# Nanobody variants against yeast RPN3

The target was the PCI domain of the 26S proteasome regulatory subunit RPN3 from Saccharomyces cerevisiae.

Target sequence: ARYFFYLSKINAIQLDYSTANEYIIAAIRKAPHNSKSLGFLQQSNKLHCCIQLLMGDIPELSFFHQSNMQKSLLPYYHLTKAVKLGDLKKFTSTITKYKQLLLKDDTYQLCVRLRSNVIKTGIRIISLTYKKISLRDICLKLNLDSEQTVEYMVSRAIRDGVIEAKINHEDGFIETTELLN

Starting nanobody, numbered sequentially along the chain: QVQLVESGGGMVQPGGSLRLSCAASGFTLRDYELSWVRRAPGKGPEWVSTIIIKWDFTSYADSVKGRFTISRDNAKNTLYLQMNSLKPEDTALYYCTAEEIFPSWDSDEPDEYWGQGTQVTVSS

Here is the predicted structure of the unmutated complex.
């Protein structure tokens, strides 16, 4: 079980989240299901949560309410909510509040990577809510420091197919295009 | 109906101490993640400290570790922040906040409840 856990961690660090996910699932399945292995199962579920989020998946609420997992997964529940809702303020506060726990879990660096996922989700939600919105307003809604950062992130979101929109660079706004149901 | 009322702020010289109180009503402190957040003039909110009574968890911002202590009195349903060795940079409007430990993702209610704040001013 620990072999698959370490393989999962290595692959996640190397940005291969699909392979990391296969290994962490295997680690959890092969672990003994007794009180002696509870610590390992808690540690594995923490890593599994991080990997799912980095892949763009949102764990079900039942994942966080598993027996003996609620306390250990609490920081990861808040991170999941922040990613799901595109809430950068919530994300930043959670990382700050739980930094020492995340460092002890050896998941801090993976969790910090989720910032881009939070921003992408925030941009997607804004694009579904507004037909036209200024880069300035996006900056304020997402609590970002500059319109250049917003422009870069929106451009990446368009390129990656996260949203369908055009940027009017001259007037500093975006308009959604081909919004289909 | 959730309500949070802060008190205990005031003016103090550097090196001094203050104790902030947050009287809570409409919920049991044990079931919530409780925090102190401060807002200095011209700045956004800065997290200060968190307590989760149910799991005996406390955490502090690096800027206040060793100087501030978060605590509570369950019988009075009151959260406290003991602030020692105060510095001019601690000057801010201090809020207590409460969030359900596992907030619903579908709720229409706010994620966090905030008090109105109490002013702390540290100056010579």
């Amino acid at each position: 079980a620990r072999y698959f856990f370490y393989l999962s961690k290595i692959n996640a660090i190397q940005l291969d989240y699909s392979t990391a996910n296969e290994y962490i699932i295997a680690a959890i399945r092969k672990a003994p299901h007794n009180s002696k292995s509870l610590g390992f199962l808690q540690q594995s579920n923490k890593l599994h949560c991080c990997i799912q989020l980095l892949m763009g998946d949102i764990p079900e609420l039942s994942f966080f309410h598993q027996s003996n997992m609620q306390k250990s997964l609490l920081p990861y529940y808040h991170l999941t909510k922040a990613v799901k809702l595109g809430d950068l303020k919530k994300f930043t506060s959670t990382i700050t509040k739980y930094k020492q726990l995340l460092l002890k879990d050896d998941t801090y660096q993976l969790c910090v990577r989720l910032r881009s996922n939070v921003i992408k989700t925030g941009i997607r939600i804004i694009s579904l809510t507004y037909k036209k919105i200024s880069l300035r307003d996006i900056c304020l809604k997402l609590n970002l420091d500059s319109e250049q950062t917003v422009e870069y992130m929106v451009s990446r979101a368009i390129r990656d197919g996260v949203i369908e929109a055009k940027i009017n660079h001259e007037d500093g706004f975006i308009e959604t295009t081909e919004l289909l149901n | 109906q959730v309500q949070l009322v802060e008190s205990g702020g005031g003016m103090v010289q550097p090196g001094g101490s203050l104790r902030l109180s947050c009287a809570a009503s409409g919920f049991t402190l044990r079931d919530y993640e409780l925090s102190w957040v401060r807002r200095a003039p011209g700045k956004g909110p800065e997290w200060v400290s968190t307590i989760i009574i149910k799991w005996d968890f406390t955490s502090y911002a690096d800027s206040v570790k060793g100087r501030f202590t978060i605590s509570r009195d369950n019988a009075k349903n009151t959260l406290y922040l003991q602030m020692n060795s105060l510095k001019p940079e601690d000057t801010a409007l201090y809020y207590c906040t409460a969030e359900e430990i596992f907030p619903s993702w579908d709720s229409d209610e706010p994620d966090e409840y905030w008090g109105q704040g109490t002013q702390v001013t540290v100056s010579s």

All structures and binding changes described here were computed, not measured.

## CDR1 and CDR3 along the target helices

Mutant 1, serine 35 to aspartate with isoleucine 101 to lysine: predicted to bind worse than the starting design, which remained the running best. Asp35 formed a salt bridge with target Lys97, but Lys101 only grazed target Leu74, against which isoleucine had packed. The new charge pair may not have repaid that lost hydrophobic contact.

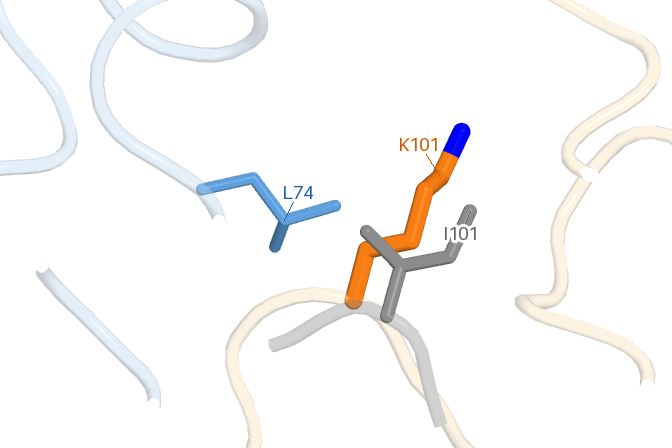
Isoleucine 101 to lysine beside target Leu74, with the old side chain gray, the new one orange and the target blue. Dashes in these pictures mark polar contacts in a single prediction; the discussion ignores those that don't recur across predictions.

After serine 35 to tyrosine, isoleucine 101 to tyrosine and serine 104 to glutamine, mutant 2 showed a probable loss in predicted affinity and was set aside. Tyr35 rested on target Lys97, Tyr101 still covered target Leu74, and Gln104 kept the backbone hydrogen bond to target Lys81. However, binder Glu33 lost its salt bridge to Lys97, perhaps crowded by the nearby rings.

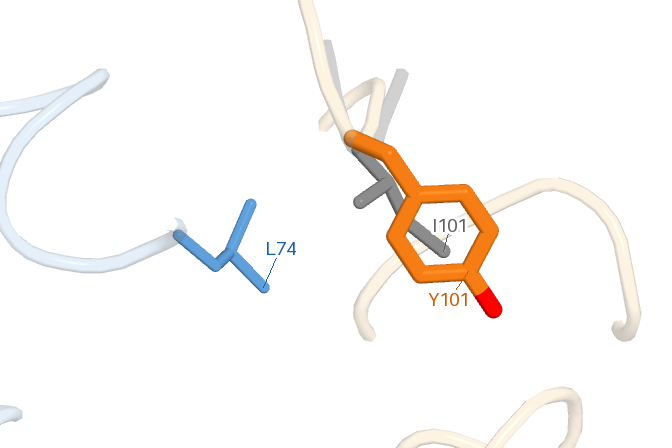
Isoleucine 101 to tyrosine beside target Leu74.

Relative to the running best, glutamate 33 to phenylalanine with proline 103 to lysine seemed to strongly disfavor complex formation in the model. Mutant 3 could not be placed reliably and was dropped. Glu33 had hydrogen-bonded to target His78 and Tyr98 and paired with Lys97. Phenylalanine cannot reproduce that polar network, a plausible cause of the loss.

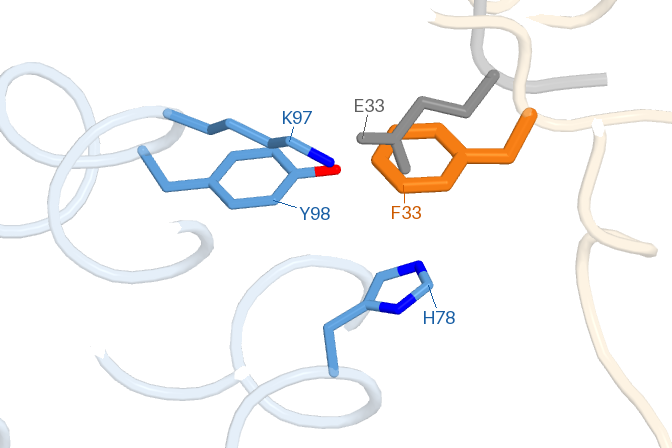
Glutamate 33 to phenylalanine, with target His78, Lys97 and Tyr98.

## The CDR3 loop and the surface around target Tyr77

Mutant 4, phenylalanine 102 to isoleucine with serine 107 to glutamate: probably a worse binder by prediction, and not kept. The aromatic ring had lain against target His65, Gln70, Leu74 and Tyr77, whereas isoleucine only brushed the first two. Glu107 gained a salt bridge to target Lys84, but the binder shifted, and the vacated patch may have mattered more.

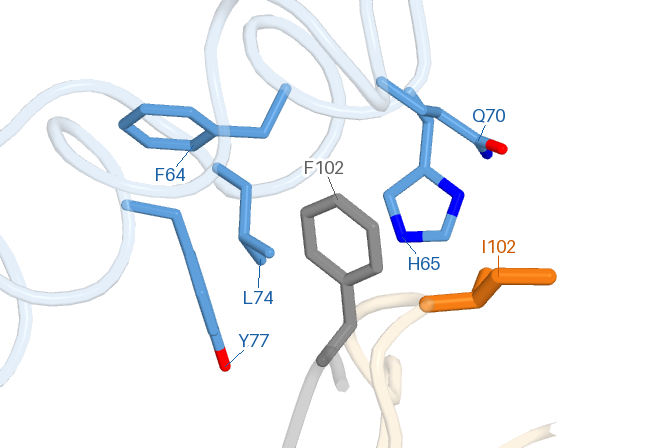
Phenylalanine 102 to isoleucine, with target Phe64, His65, Gln70, Leu74 and Tyr77.

After phenylalanine 57 to tyrosine and proline 103 to arginine, mutant 5 lost predicted affinity, so the running best stood. Residue 57 left target Tyr98 and Leu101 for Lys71. Arg103 kept the backbone hydrogen bond to target Tyr77, but gave up proline's packing there and on His78, and approached the like charge of target Lys81. With both sites rearranged, neither swap could be singled out.

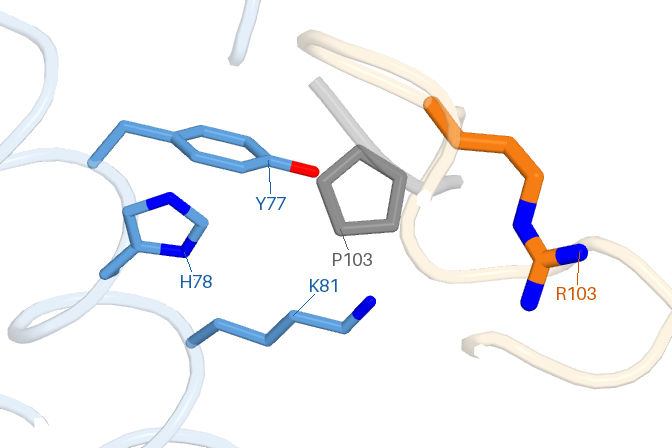
Proline 103 to arginine, with target Tyr77, His78 and Lys81.

In mutant 6, glutamate 99 to threonine, phenylalanine 102 to isoleucine and proline 103 to isoleucine seemed to leave modelled complex formation about unchanged, and the running best stayed. Thr99 lost the salt bridge to target Lys90, and Ile102 made little contact. Ile103, however, took over the patch of target His65, Gln70, Leu74 and Tyr77, suggesting that a neighbor could stand in for the missing ring.

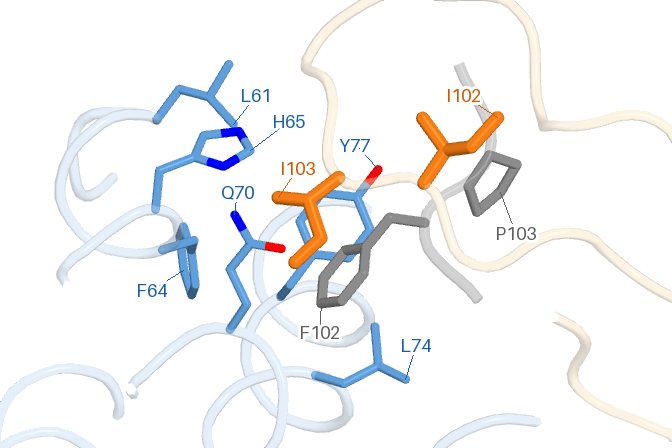
Proline 103 and phenylalanine 102 each to isoleucine, with the old binder laid onto the new pose near target His65, Gln70, Leu74 and Tyr77.

## The flanks of CDR3 and neighboring CDR1

Mutant 7, isoleucine 101 to histidine with glutamate 112 to tyrosine: predicted to be a far worse binder, and discarded. Ile101 had packed against target Leu74, while Glu112 had scarcely reached target Lys97. The more polar histidine may have suited the leucine poorly, but no dependable structure emerged to explain so large a drop.

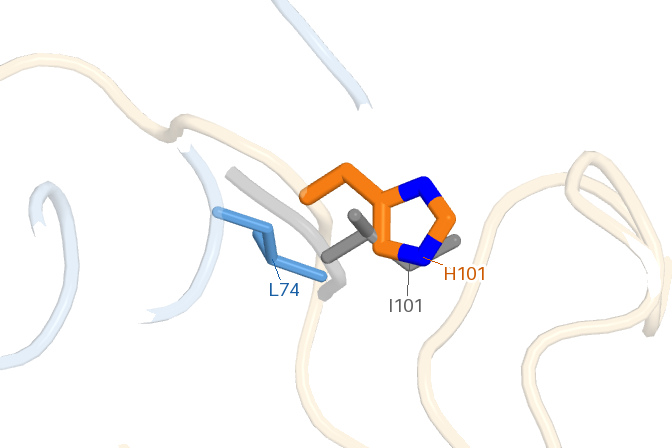
Isoleucine 101 to histidine, with target Leu74.

After glutamate 33 to leucine and glutamate 99 to tyrosine, mutant 8 showed a large loss in computed affinity and was not carried forward. Its position on the target was uncertain. The swaps removed the acidic partners of target Lys97 and Lys90. Since mutant 6 had tolerated losing Glu99, suspicion fell more on Glu33, although tyrosine's bulk could also have contributed.

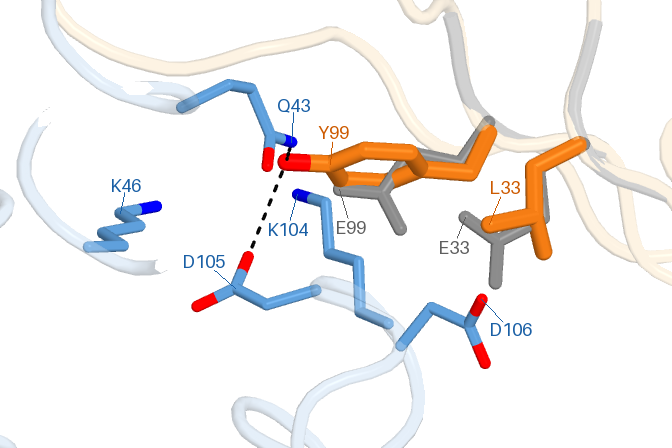
Glutamate 99 to tyrosine and glutamate 33 to leucine, with the old binder laid onto the new pose near target Gln43, Lys46, Lys104, Asp105 and Asp106.

## CDR2 and CDR3 around target Leu74

Relative to the running best, tryptophan 55 to glutamine with serine 59 to glutamate was predicted to strongly disfavor complex formation. Mutant 9 yielded no trustworthy arrangement and was dropped. Trp55 had covered target Gln70, Lys71 and Leu74, and Ser59 had hydrogen-bonded to the backbone of target Lys97. Glutamine lacks a broad aromatic face and glutamate lacks serine's hydroxyl, so either swap could have hurt.

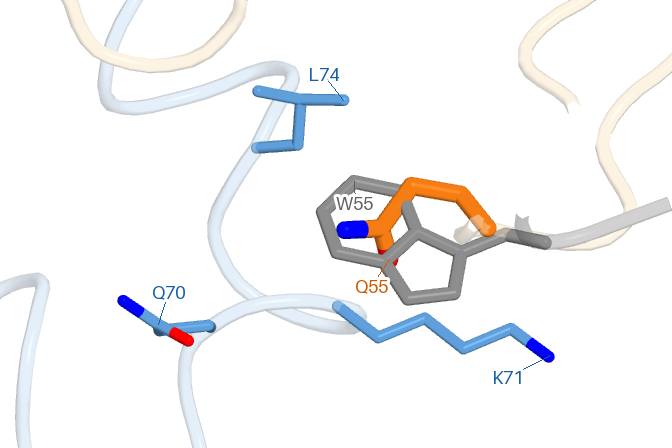
Tryptophan 55 to glutamine, with target Gln70, Lys71 and Leu74.

Mutant 10, tryptophan 55 to phenylalanine with serine 104 to aspartate: predicted to be a better binder, and adopted as the running best. The smaller ring still packed against target Lys71 and Leu74, and a backbone hydrogen bond to Lys71 appeared, as did one from binder Ile101 to target His78. Asp104 retained the backbone bond to target Lys81, and its negative charge may have suited that lysine.

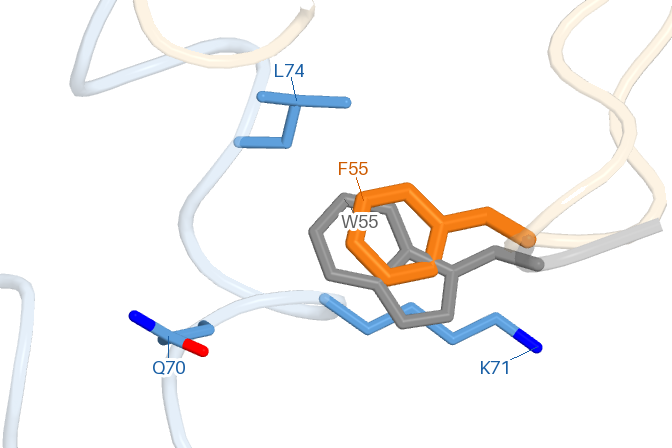
Tryptophan 55 to phenylalanine, with target Gln70, Lys71 and Leu74.

After isoleucine 101 to leucine and proline 103 to lysine, mutant 11 showed a slight gain in predicted affinity and became the running best. Leu101 stayed against target Leu74 but lost the backbone bond to His78. Lys103 kept its backbone bond to target Tyr77 without proline's packing. Elsewhere, binder Phe55 reached target Gln70, binder Phe102 reached target Phe64, and binder Glu33 bonded to His78, which together may have narrowly outweighed the losses.

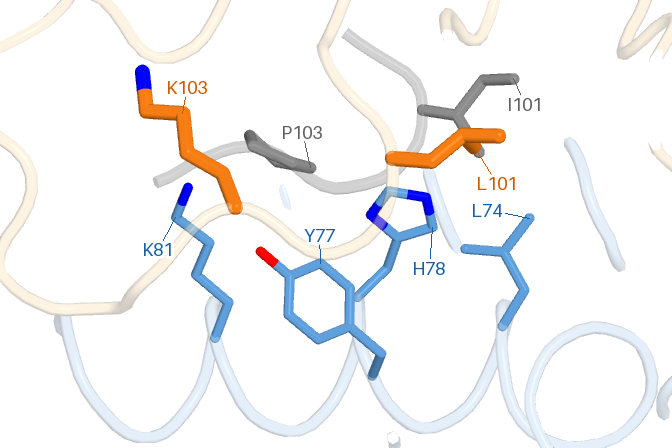
Proline 103 to lysine and isoleucine 101 to leucine, with target Leu74, Tyr77, His78 and Lys81.

## The aromatic contacts of CDR2 and CDR3

In mutant 12, serine 59 to glutamate with phenylalanine 102 to tryptophan seemed to disfavor modelled complex formation, leaving the running best in place. Glu59 only skimmed target Lys97 and Gln100. Trp102 kept all of phenylalanine's partners and added a backbone bond to target Tyr77. However, binder Leu101 came off target Leu74 and binder Asp104 off target Leu61, possibly because the larger ring displaced its neighbors.

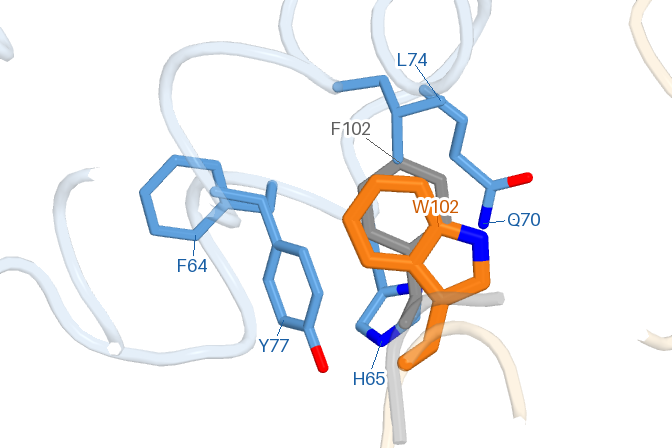
Phenylalanine 102 to tryptophan, with target Phe64, His65, Gln70, Leu74 and Tyr77.

Mutant 13, phenylalanine 55 to tryptophan, phenylalanine 102 to histidine and tryptophan 105 to phenylalanine: expected to bind worse, and not kept. Residues 55 and 105 held on to their partners. His102 hydrogen-bonded to target Gln70 but stopped packing against target Phe64, Leu74 and Tyr77. That lost nonpolar contact was a plausible cost, though the other swaps may have added to it.

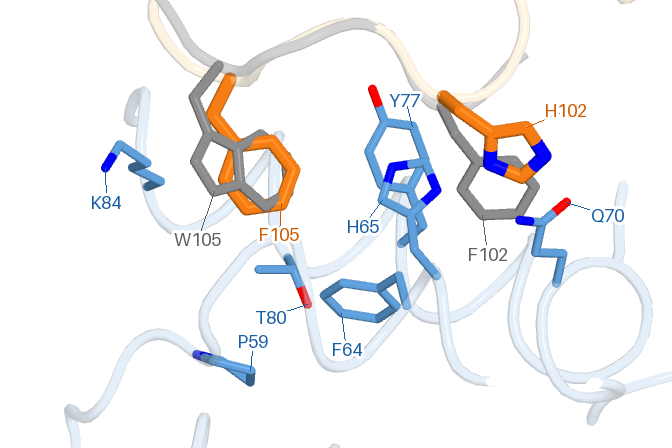
Tryptophan 105 to phenylalanine and phenylalanine 102 to histidine, with target residues including Phe64, Gln70, Tyr77 and Lys84.

After phenylalanine 55 to tryptophan and aspartate 104 to serine, mutant 14 showed a loss in predicted affinity and was set aside. Trp55 covered the same target residues but lacked the backbone bond to Lys71, and Ser104 hardly met target Leu61, where aspartate had packed. This reversal of mutant 10's swaps supported Phe55 and Asp104 as a pair without separating their effects.

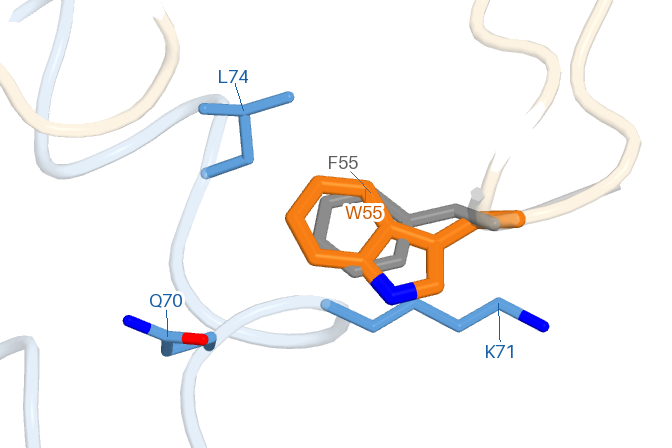
Phenylalanine 55 to tryptophan, with target Gln70, Lys71 and Leu74.

Relative to the running best, isoleucine 52 to valine, phenylalanine 57 to tyrosine and aspartate 108 to threonine seemed to slightly favor modelled complex formation, and mutant 15 took its place. Val52 settled against target Leu74, which isoleucine had only grazed. Unlike in mutant 5, Tyr57 stayed on target Tyr98 and Leu101, and it added a hydrogen bond to the backbone of target Lys97. Either contact may have helped, while residue 108 had no stable partner before or after.

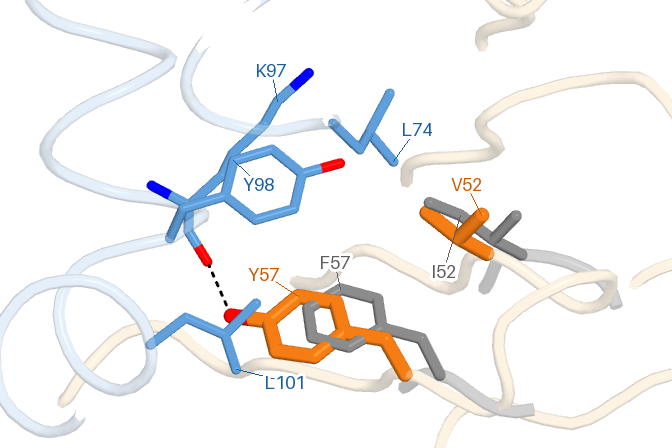
Phenylalanine 57 to tyrosine and isoleucine 52 to valine, with target Leu74, Lys97, Tyr98 and Leu101.

Mutant 16, phenylalanine 102 to leucine with aspartate 111 to glutamine: predicted to be a far worse binder, and discarded. The swaps removed both the ring spanning target Phe64, His65, Gln70, Leu74 and Tyr77 and the charge paired with target Lys81. The combined loss may have been too much, but the modelled complex was too uncertain to show new contacts.

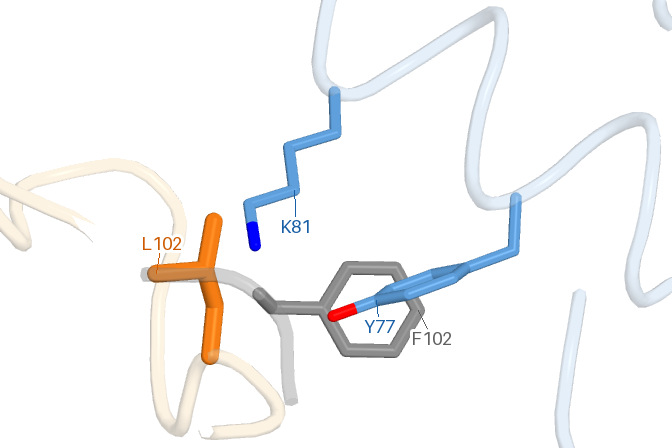
Phenylalanine 102 to leucine, with the old binder laid onto the new pose near target Tyr77 and Lys81.

## The whole interface

Mutant 15 ranked best overall, with a confidently modelled interface and far better predicted binding than the start. It carried Val52, Phe55, Tyr57, Leu101, Lys103, Asp104 and Thr108, accumulated from mutants 10, 11 and 15.

Final sequence: QVQLVESGGGMVQPGGSLRLSCAASGFTLRDYELSWVRRAPGKGPEWVSTIVIKFDYTSYADSVKGRFTISRDNAKNTLYLQMNSLKPEDTALYYCTAEELFKDWDSTEPDEYWGQGTQVTVSS

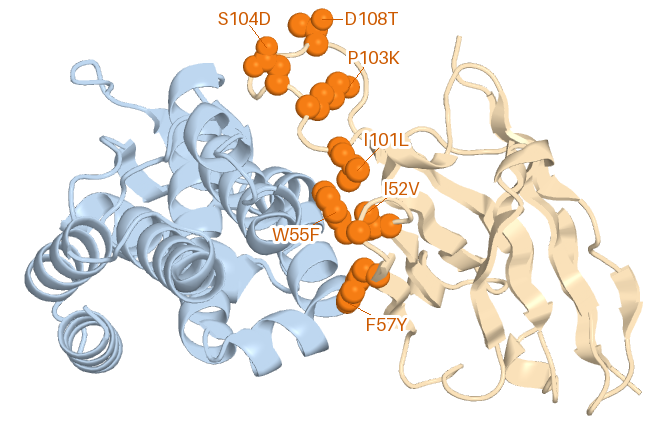
The final complex, with the target pale blue, the binder pale orange and the side chains that differ from the start as orange spheres.

The predictions favored hydrophobic cover over the target's helices. Binder Val52, Phe55, Leu101 and Phe102 gathered around target Leu74, with Phe102 extending to target Phe64 and Tyr77. Binder Trp105 lay across target Leu61, Phe64, Tyr77, Thr80, Lys81 and Lys84. Binder Trp47 covered target Thr96 and Lys97, and binder Tyr57 covered target Tyr98 and Leu101.

They also favored acidic partners for the target's lysines: binder Glu33 for Lys97, Asp111 for Lys81 and Glu99 for Lys90, although the latter two bridges were dispensable in one combination. Binder Asp104 did well alongside Phe55, and position 103 accepted different side chains depending on the accompanying swaps.

Because every swap came with others, the cautions are inferences. The predictions argued against a nonpolar residue at binder position 33, glutamine at 55, glutamate at 59, and charged or aromatic residues at 101. They also argued against replacing Phe102 unless a neighbor filled its place.